Researcher: What is the target, and where does the binder sit?

Modeller: The target is Fumarase D. An antibody Fv is modelled against a site made of helical stretches and the loop between them.

Researcher: Here is the target sequence: MGNRTKEDELYREMCRVVGKVVLEMRDLGQEPKHIVIAGVLRTALANKRIQRSELEKQAMETVINALVK

And here is the starting Fv: VH: EVQLQQSGAELVRPGASVKLSCTASGFTFTKYFMHWVKQRPEQGLEWIGRIRPSDGSTRYAPKFQDKATITADTSSNTAYLQLSSLTSEDTAVYYCTRMGPGKSSDHFYWGQGTTLTVSS VL: DIQMTQTTSSLSASLGDRVTISCRASQDIADILNWYQQKPDGTVKLLIYYASSLQSGVPSRFSGSGSGTDYSLTISNLEQEDIATYFCQQFVSYPLTFGGGTKVEIK

Structure prediction before any mutation:
């Protein structure tokens, strides 16, 4: 039960992160290709000034790995 | 066929305001973002901000937040840059550019530039 | 803010030379970078988008390369019409930022 709850939390966070990135990409005029989405996420993780929860970091990394393949 | 036609050169006095224009043709104006860029001699290019013409939303670089106002008129396919409280530091060439979520290779066009001279 | 640095402000080369212009970002920008050419009359056009993709109508002697923080524009066979100032620009995050430019002149 706890592992499924955490998997559900991660999945929802991944959806939130992708949605946010895609909307921000349109705001920046970037192409909505999967490799560009991954690049934007990688660049955001490189910003050391932003404090992120471990769940958000994990979600971002998981999305990057899923899109780069 | 894509064209961004900018208004003519301006000579203005310190303390005044000026409104520069950029008229678009050859593409669907509301599908793209219109950006403004400042170029001073010897100082390179500085991004001022941008507007999404479809809903009027704007974004500015922090240093231009209190200097620049960007607007758009979708009925005339024209973007505007208003600069207030002009000083000699505002003397520059100003470019409008189209950047946006278009197809991969067809979305980065520049206008011809407008020279603004602020002089007493 | 992401700082873009072009350490060479001007360079002189002979017709036919291979010219390489460098651009460095203050953090990883994941190839989300443009190269622009500004002619002496002020006309600006895009040469390279997404670090290495050649814009339509741009001669094949222009190419872009690099990754992460380090990027380059190469002109493989310098021609008279290539006298210009070349700028890199990141468009990964606001505020959008440009390199200081590299002016190319003929010896």
């Amino acid at each position: 039960m706890g592992n499924r709850t955490k998997e559900d939390e991660l999945y929802r966070e991944m959806c939130r992160v992708v949605g946010k990135v895609v909307l921000e990409m349109r705001d920046l005029g970037q192409e909505p290709k999967h490799i560009v989405i991954a690049g934007v996420l990688r660049t955001a993780l490189a910003n050391k000034r932003i404090q992120r929860s471990e769940l958000e970091k994990q979600a971002m990394e998981t999305v990057i790995n899923a899109l780069v393949k | 066929e894509v064209q961004l036609q900018q208004s003519g050169a301006e000579l203005v006095r310190p303390g005044a305001s000026v409104k520069l224009s950029c008229t678009a043709s050859g593409f669907t104006f509301t599908k793209y973002f219109m950006h403004w860029v400042k170029q001073r001699p010897e100082q390179g290019l500085e991004w001022i901000g941008r507007i999404r013409p479809s809903d009027g939303s704007t974004r500015y670089a922090p240093k231009f937040q209190d200097k620049a106002t960007i607007t758009a008129d979708t009925s005339s396919n024209t973007a505007y840059l208003q600069l207030s409280s002009l000083t000699s530091e505002d003397t520059a060439v100003y470019y409008c550019t189209r950047m946006g979520p278009g197809k991969s290779s067809d979305h980065f066009y520049w206008g011809q530039g407008t020279t603004l001279t602020v002089s007493s | 803010d992401i700082q873009m640095t072009q350490t060479t402000s001007s360079l002189s080369a002979s017709l036919g030379d291979r010219v390489t212009i460098s651009c460095r970002a203050s953090q990883d920008i994941a190839d989300i970078l443009n190269w622009y050419q500004q002619k002496p009359d002020g006309t600006v056009k895009l040469l390279i988008y997404y670090a290495s993709s050649l814009q339509s109508g741009v001669p094949s002697r222009f190419s872009g390369s690099g990754s992460g923080t380090d990027y380059s524009l190469t002109i493989s066979n310098l021609e008279q019409e290539d006298i210009a100032t070349y700028f890199c620009q990141q468009f990964v995050s606001y505020p959008l930022t440009f390199g200081g430019g590299t002016k190319v002149e003929i010896k």

What holds them together?

Modeller: Every structure and binding effect here comes from computation rather than measurement. Numbering runs sequentially along each chain; binder residues carry VH or VL, and the rest are the target's. VH Arg50, VH Arg52 and VH Arg59 form salt bridges with Asp27, while the VL loops reach across Gln30 and Glu31 to the helix bearing Val36, Gly39 and Thr43.

Researcher: What does VL D28A do?

Modeller: Predicted affinity falls. VL Asp28 forms a salt bridge with Arg42 and a backbone hydrogen bond to Thr43. The variant cannot be placed reliably, perhaps because alanine gives up that charge pair. The starting design remains the baseline.

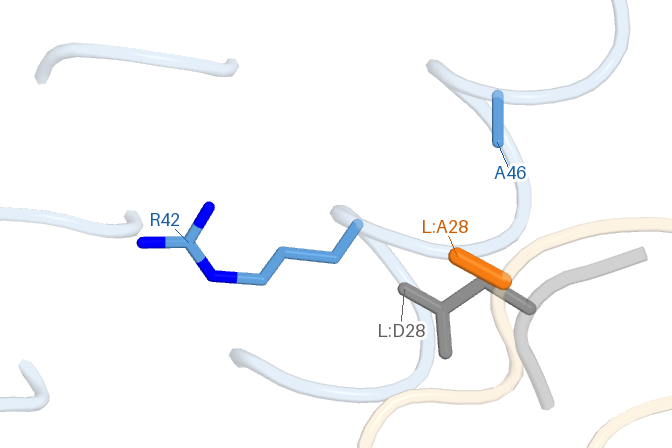
VL D28A near target Arg42 and Ala46, with the old side chain gray, the new one orange and target residues blue. In every panel, a dashed line is a polar contact in that particular model; the description keeps to bonds found in a majority of the models.

Researcher: And VL D31N with VL V92F?

Modeller: This variant is predicted to bind more tightly and becomes the baseline. VL Val92 rests against Thr43, whereas phenylalanine also reaches Val40, plausibly burying more nonpolar surface. VL position 31 has no lasting contact either way, though the two effects cannot be separated. Nearby, VL Asp28 loses its salt bridge but still meets Thr43.

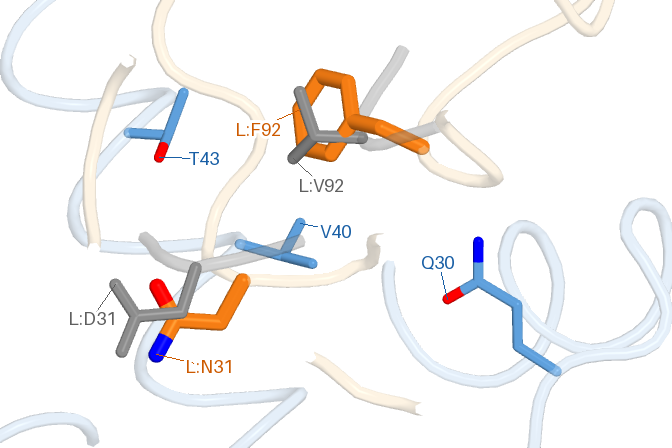
VL V92F and VL D31N, with target Gln30, Val40 and Thr43.

Researcher: What about VH K103V with VH S104R?

Modeller: Predicted binding weakens, so neither is kept. In the baseline, VH Lys103 only grazes Glu31 and VH Ser104 has no steady partner. The variant has no dependable pose, and those sparse contacts do not explain why.

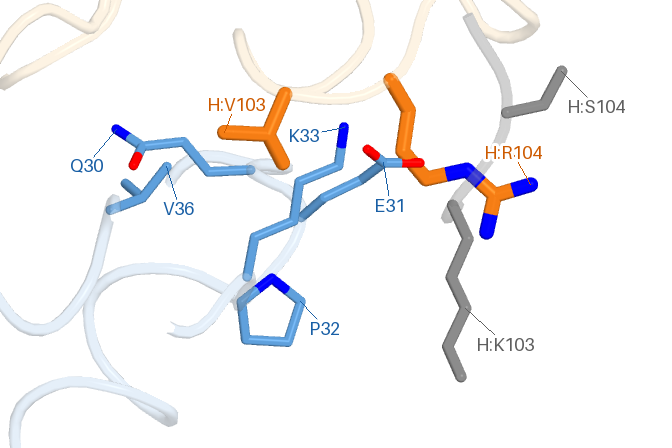
VH K103V and VH S104R laid onto the earlier pose, near target Gln30, Glu31 and Lys33.

Researcher: How do VH H107G and VL F91R fare?

Modeller: Predicted affinity rises, and both carry forward. VL Phe91 lies against Leu28; arginine instead hydrogen-bonds to that residue's backbone, lies along Gln30 and bonds to it through its own backbone. A long polar side chain may suit this loop's edge. VH position 107 makes no steady contact before or after, so its share is unclear.

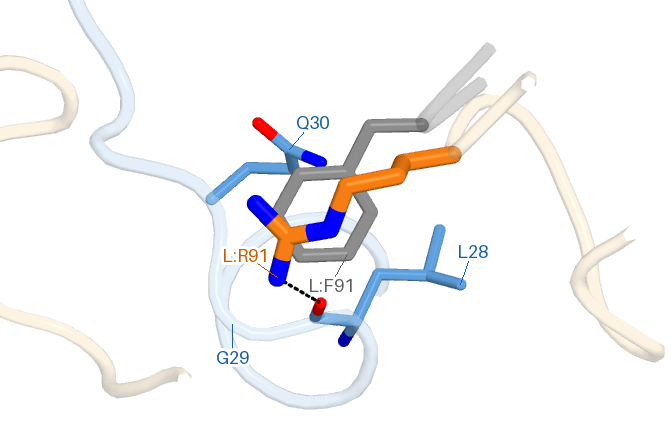
VL F91R beside target Leu28, Gly29 and Gln30.

Researcher: And VH G102K with VL Y94W?

Modeller: The pair is predicted to bind far more weakly and is dropped. VL Tyr94 hydrogen-bonds to the Asp27 backbone and nestles against Asp27 and Leu28, while VH Gly102 just brushes Glu31. No reliable arrangement emerges afterwards. Tryptophan may fit poorly, or lysine may disturb a loop that needs glycine.

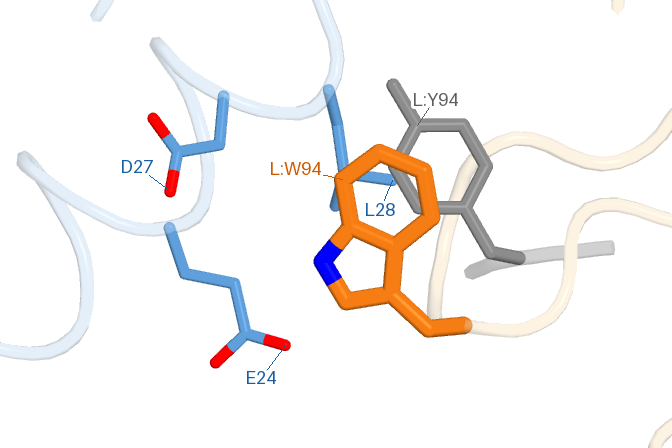
VL Y94W near target Glu24, Asp27 and Leu28.

Researcher: What happens with VL A30S?

Modeller: Predicted affinity falls sharply, so alanine stays. VL Ala30 sits against Val40, and the serine variant has no trustworthy pose. A hydroxyl may be costly to bury against that nonpolar side chain.

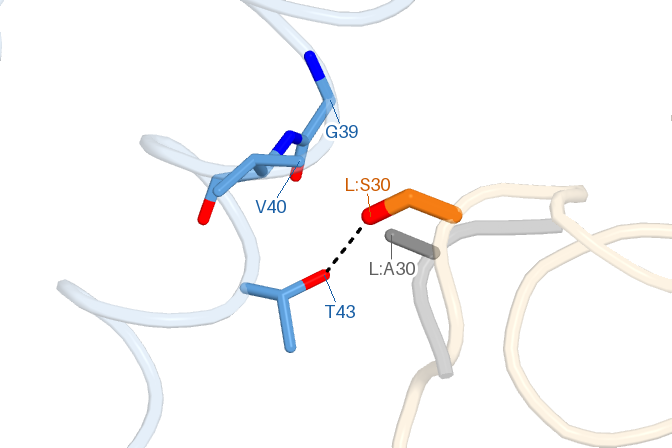
VL A30S beside target Gly39, Val40 and Thr43.

Researcher: And VL A30F together with VH R59L?

Modeller: That variant is predicted to bind more weakly, and the baseline stands. The pose shifts, with VL Phe30 meeting Ile35, Val36 and Gly39 instead of Val40. VH Leu59 cannot keep the salt bridge to Asp27, and VH Arg50 loses its hold there too. New contacts elsewhere apparently fail to compensate, but either substitution could be responsible.

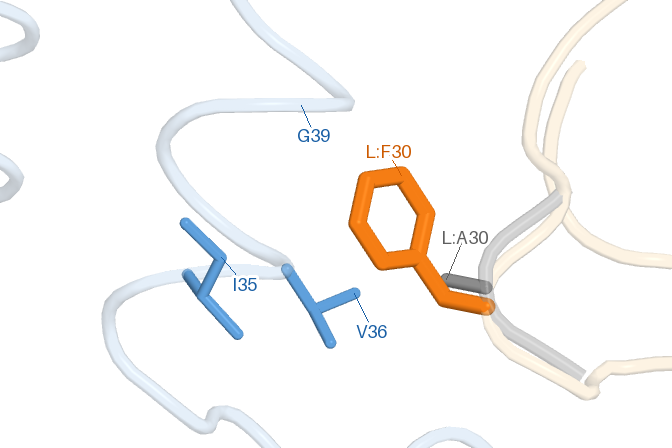
VL A30F near target Ile35, Val36 and Gly39, with the old binder laid onto the new pose.

Researcher: What does VL F92N do?

Modeller: It brings a large fall in predicted affinity and is discarded. VL Phe92 covers Val40 and Thr43, while with asparagine the placement becomes uncertain. A small polar amide probably cannot replace the ring's hydrophobic contact.

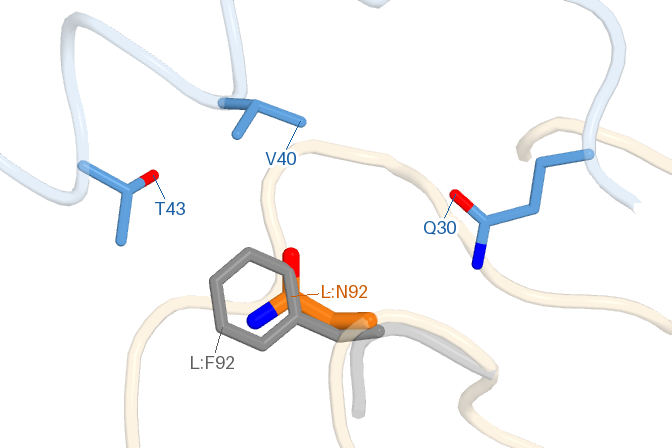
VL F92N with target Gln30, Val40 and Thr43.

Researcher: What about VL D28A on the current baseline?

Modeller: Now it is predicted to bind more tightly, and it is kept. Aspartate touches and hydrogen-bonds to Thr43, whereas alanine hardly reaches it, so contacts alone do not explain the gain. With the Arg42 salt bridge already gone, the charge may no longer repay the cost of shedding water.

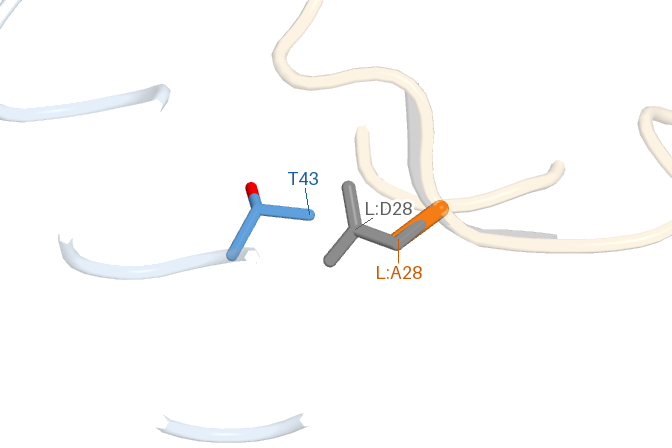
VL D28A beside target Thr43.

Researcher: And VH S104H?

Modeller: Predicted affinity is essentially unchanged, and serine stays. Its backbone hydrogen-bonds to Glu31 in this baseline, while histidine has no lasting contact, suggesting that bond contributes little.

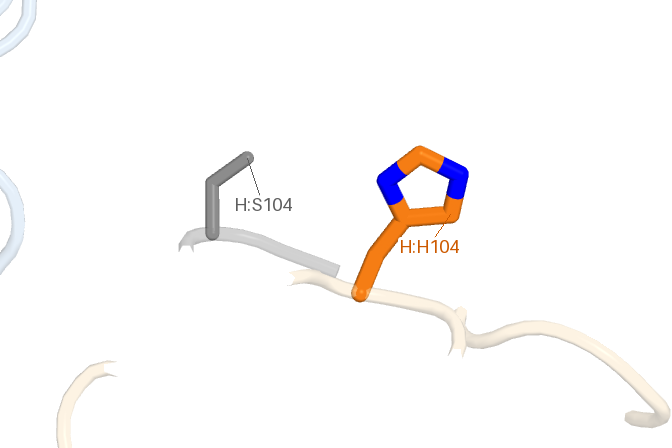
VH S104H, with the old binder laid onto the new pose and no target residue close enough to draw.

Researcher: How does VL F92S fare?

Modeller: It is predicted to bind much more weakly, so phenylalanine remains. No convincing pose emerges. As with asparagine, the likely cost is losing the ring that covers Val40 and Thr43.

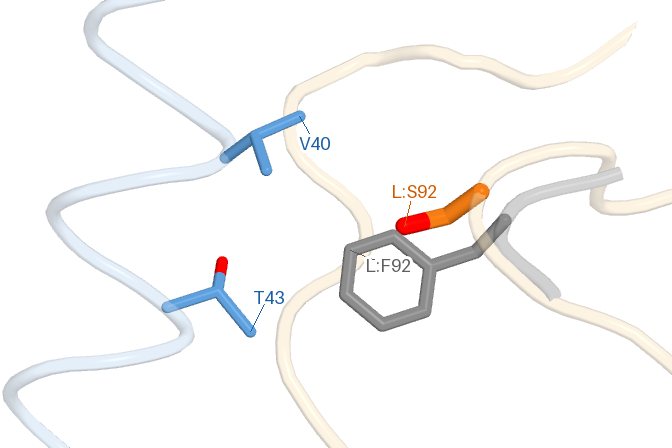
VL F92S beside target Val40 and Thr43.

Researcher: And VL Y50F with VL R91K?

Modeller: Predicted affinity falls, and neither is adopted. VL Phe50 keeps tyrosine's contact with Val36 and adds Ile35, while VL Lys91 meets Gln30 just as arginine does. These contacts do not account for the loss.

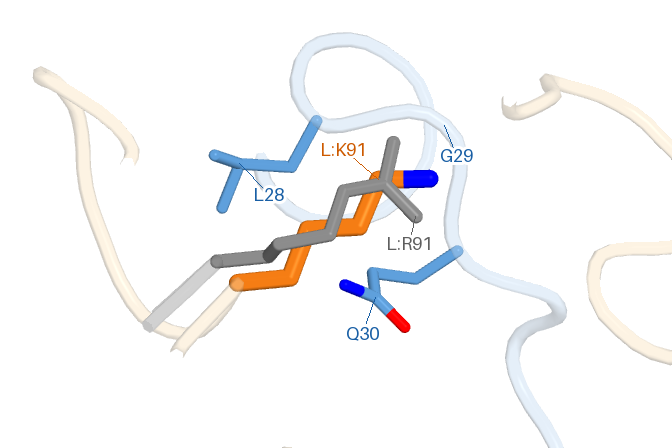
VL R91K near target Leu28, Gly29 and Gln30.

Researcher: What about reverting with VL R91F alone?

Modeller: The reversion is predicted to bind more weakly, so arginine stays. Both residues lie against Gln30 and bond to it through their backbone, and the variant even gains contacts nearby. With VH Gly107 held constant, arginine itself is favored, though the contacts do not reveal why.

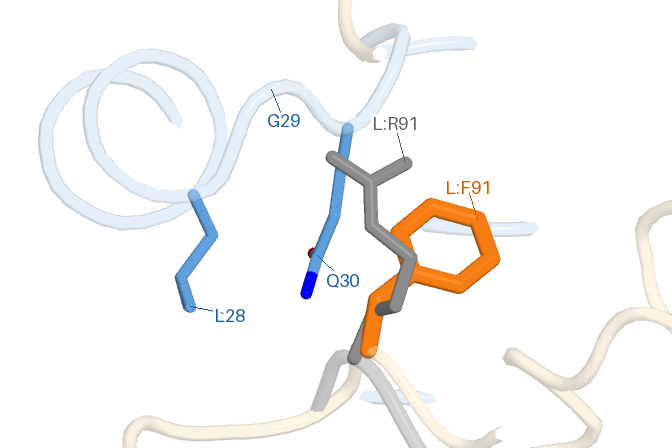
VL R91F near target Leu28, Gly29 and Gln30.

Researcher: What do VH K103D and VH S104V do?

Modeller: Predicted affinity drops steeply, leaving the baseline as it is. VH Lys103 skims Glu31 and the VH Ser104 backbone bonds to it; the variant cannot be positioned reliably. Aspartate might repel Glu31, or branched valine might strain the loop.

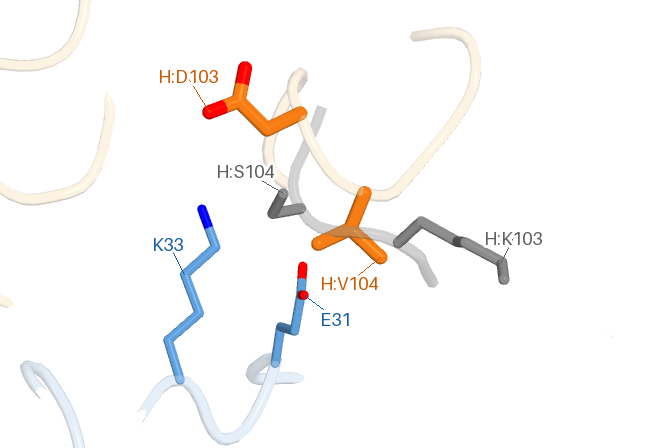
VH K103D and VH S104V laid onto the earlier pose, near target Glu31 and Lys33.

Researcher: And VH F33L?

Modeller: It is predicted to bind more tightly and becomes the baseline. Phenylalanine contacts Asp27 and Gly29, and leucine only Gly29. VH Arg52 now lies against Arg26 and hydrogen-bonds to its backbone, despite their like charges. The smaller side chain may leave room for that arrangement.

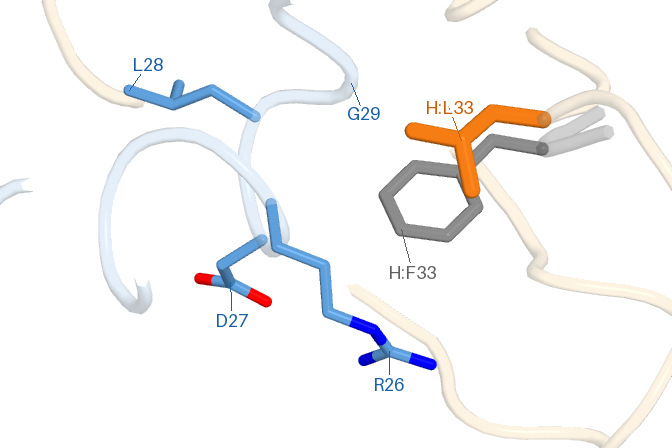
VH F33L with target Arg26, Asp27, Leu28 and Gly29.

Researcher: What about VH R50F with VL Y50F?

Modeller: Far weaker binding is predicted, so both are set aside. VH Arg50 holds Asp27 by a salt bridge and a hydrogen bond to its backbone, and VL Tyr50 leans on Val36. The variant has no credible pose. Losing the arginine is a plausible cause, but VL Y50F is never tested alone.

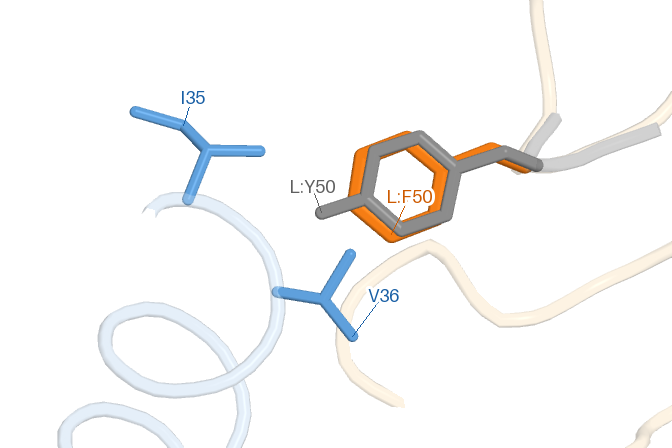
VL Y50F laid onto the earlier pose, near target Ile35 and Val36.

Researcher: And VL A30W?

Modeller: Predicted affinity falls a long way, and alanine is retained. Its methyl group fits against Val40, whereas tryptophan leaves the placement unresolved, probably because it crowds the helix.

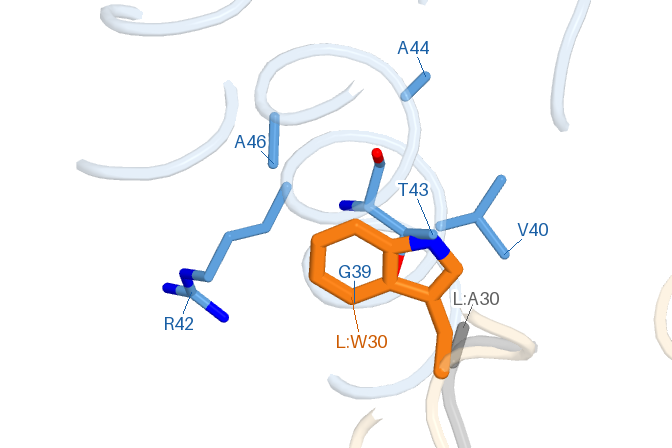
VL A30W laid onto the earlier pose, near target Gly39, Val40 and Thr43.

Researcher: Which design is best overall?

Modeller: The one carrying VH F33L and H107G with VL D28A, D31N, F91R and V92F. It is predicted to bind far more tightly than the start, with a confidently modelled interface. Its sequence is: VH: EVQLQQSGAELVRPGASVKLSCTASGFTFTKYLMHWVKQRPEQGLEWIGRIRPSDGSTRYAPKFQDKATITADTSSNTAYLQLSSLTSEDTAVYYCTRMGPGKSSDGFYWGQGTTLTVSS VL: DIQMTQTTSSLSASLGDRVTISCRASQAIANILNWYQQKPDGTVKLLIYYASSLQSGVPSRFSGSGSGTDYSLTISNLEQEDIATYFCQQRFSYPLTFGGGTKVEIK

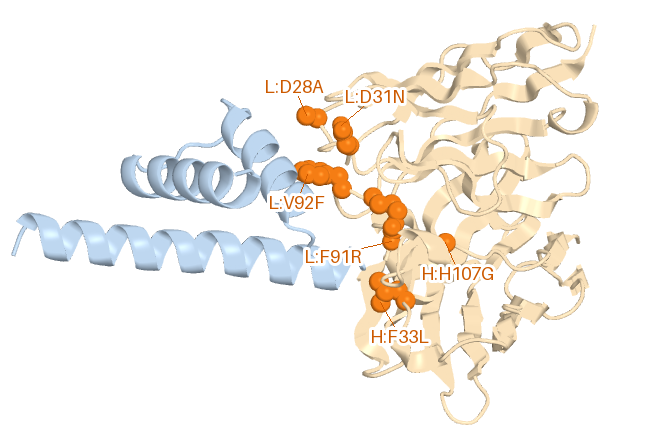
The final complex, with the target pale blue, the binder pale orange and side chains that differ from the start as orange spheres.

Researcher: So what does this target want from a binder?

Modeller: The predictions favor positive charge and hydrogen-bond donors around Asp27, supplied by VH Arg50, VH Arg59 and VL Tyr94, with VH Arg52 at the Arg26 backbone. Along the loop, they prefer VH Leu33 at Gly29 and VL Arg91 at Gln30 to phenylalanine in either place. On the helix, they favor nonpolar contact of the proper size: aromatic VL Phe92 over Val40 and Thr43, VL Tyr50 on Val36, and small VL Ala30 against Val40.

They disfavor small polar residues at VL position 92 and either a hydroxyl or bulk at VL position 30. Paired substitutions also caution against removing the arginines at Asp27 or replacing VL Tyr94 or VH Lys103. At VL position 28, context matters: alanine is favored only in the background where aspartate has already lost its salt bridge.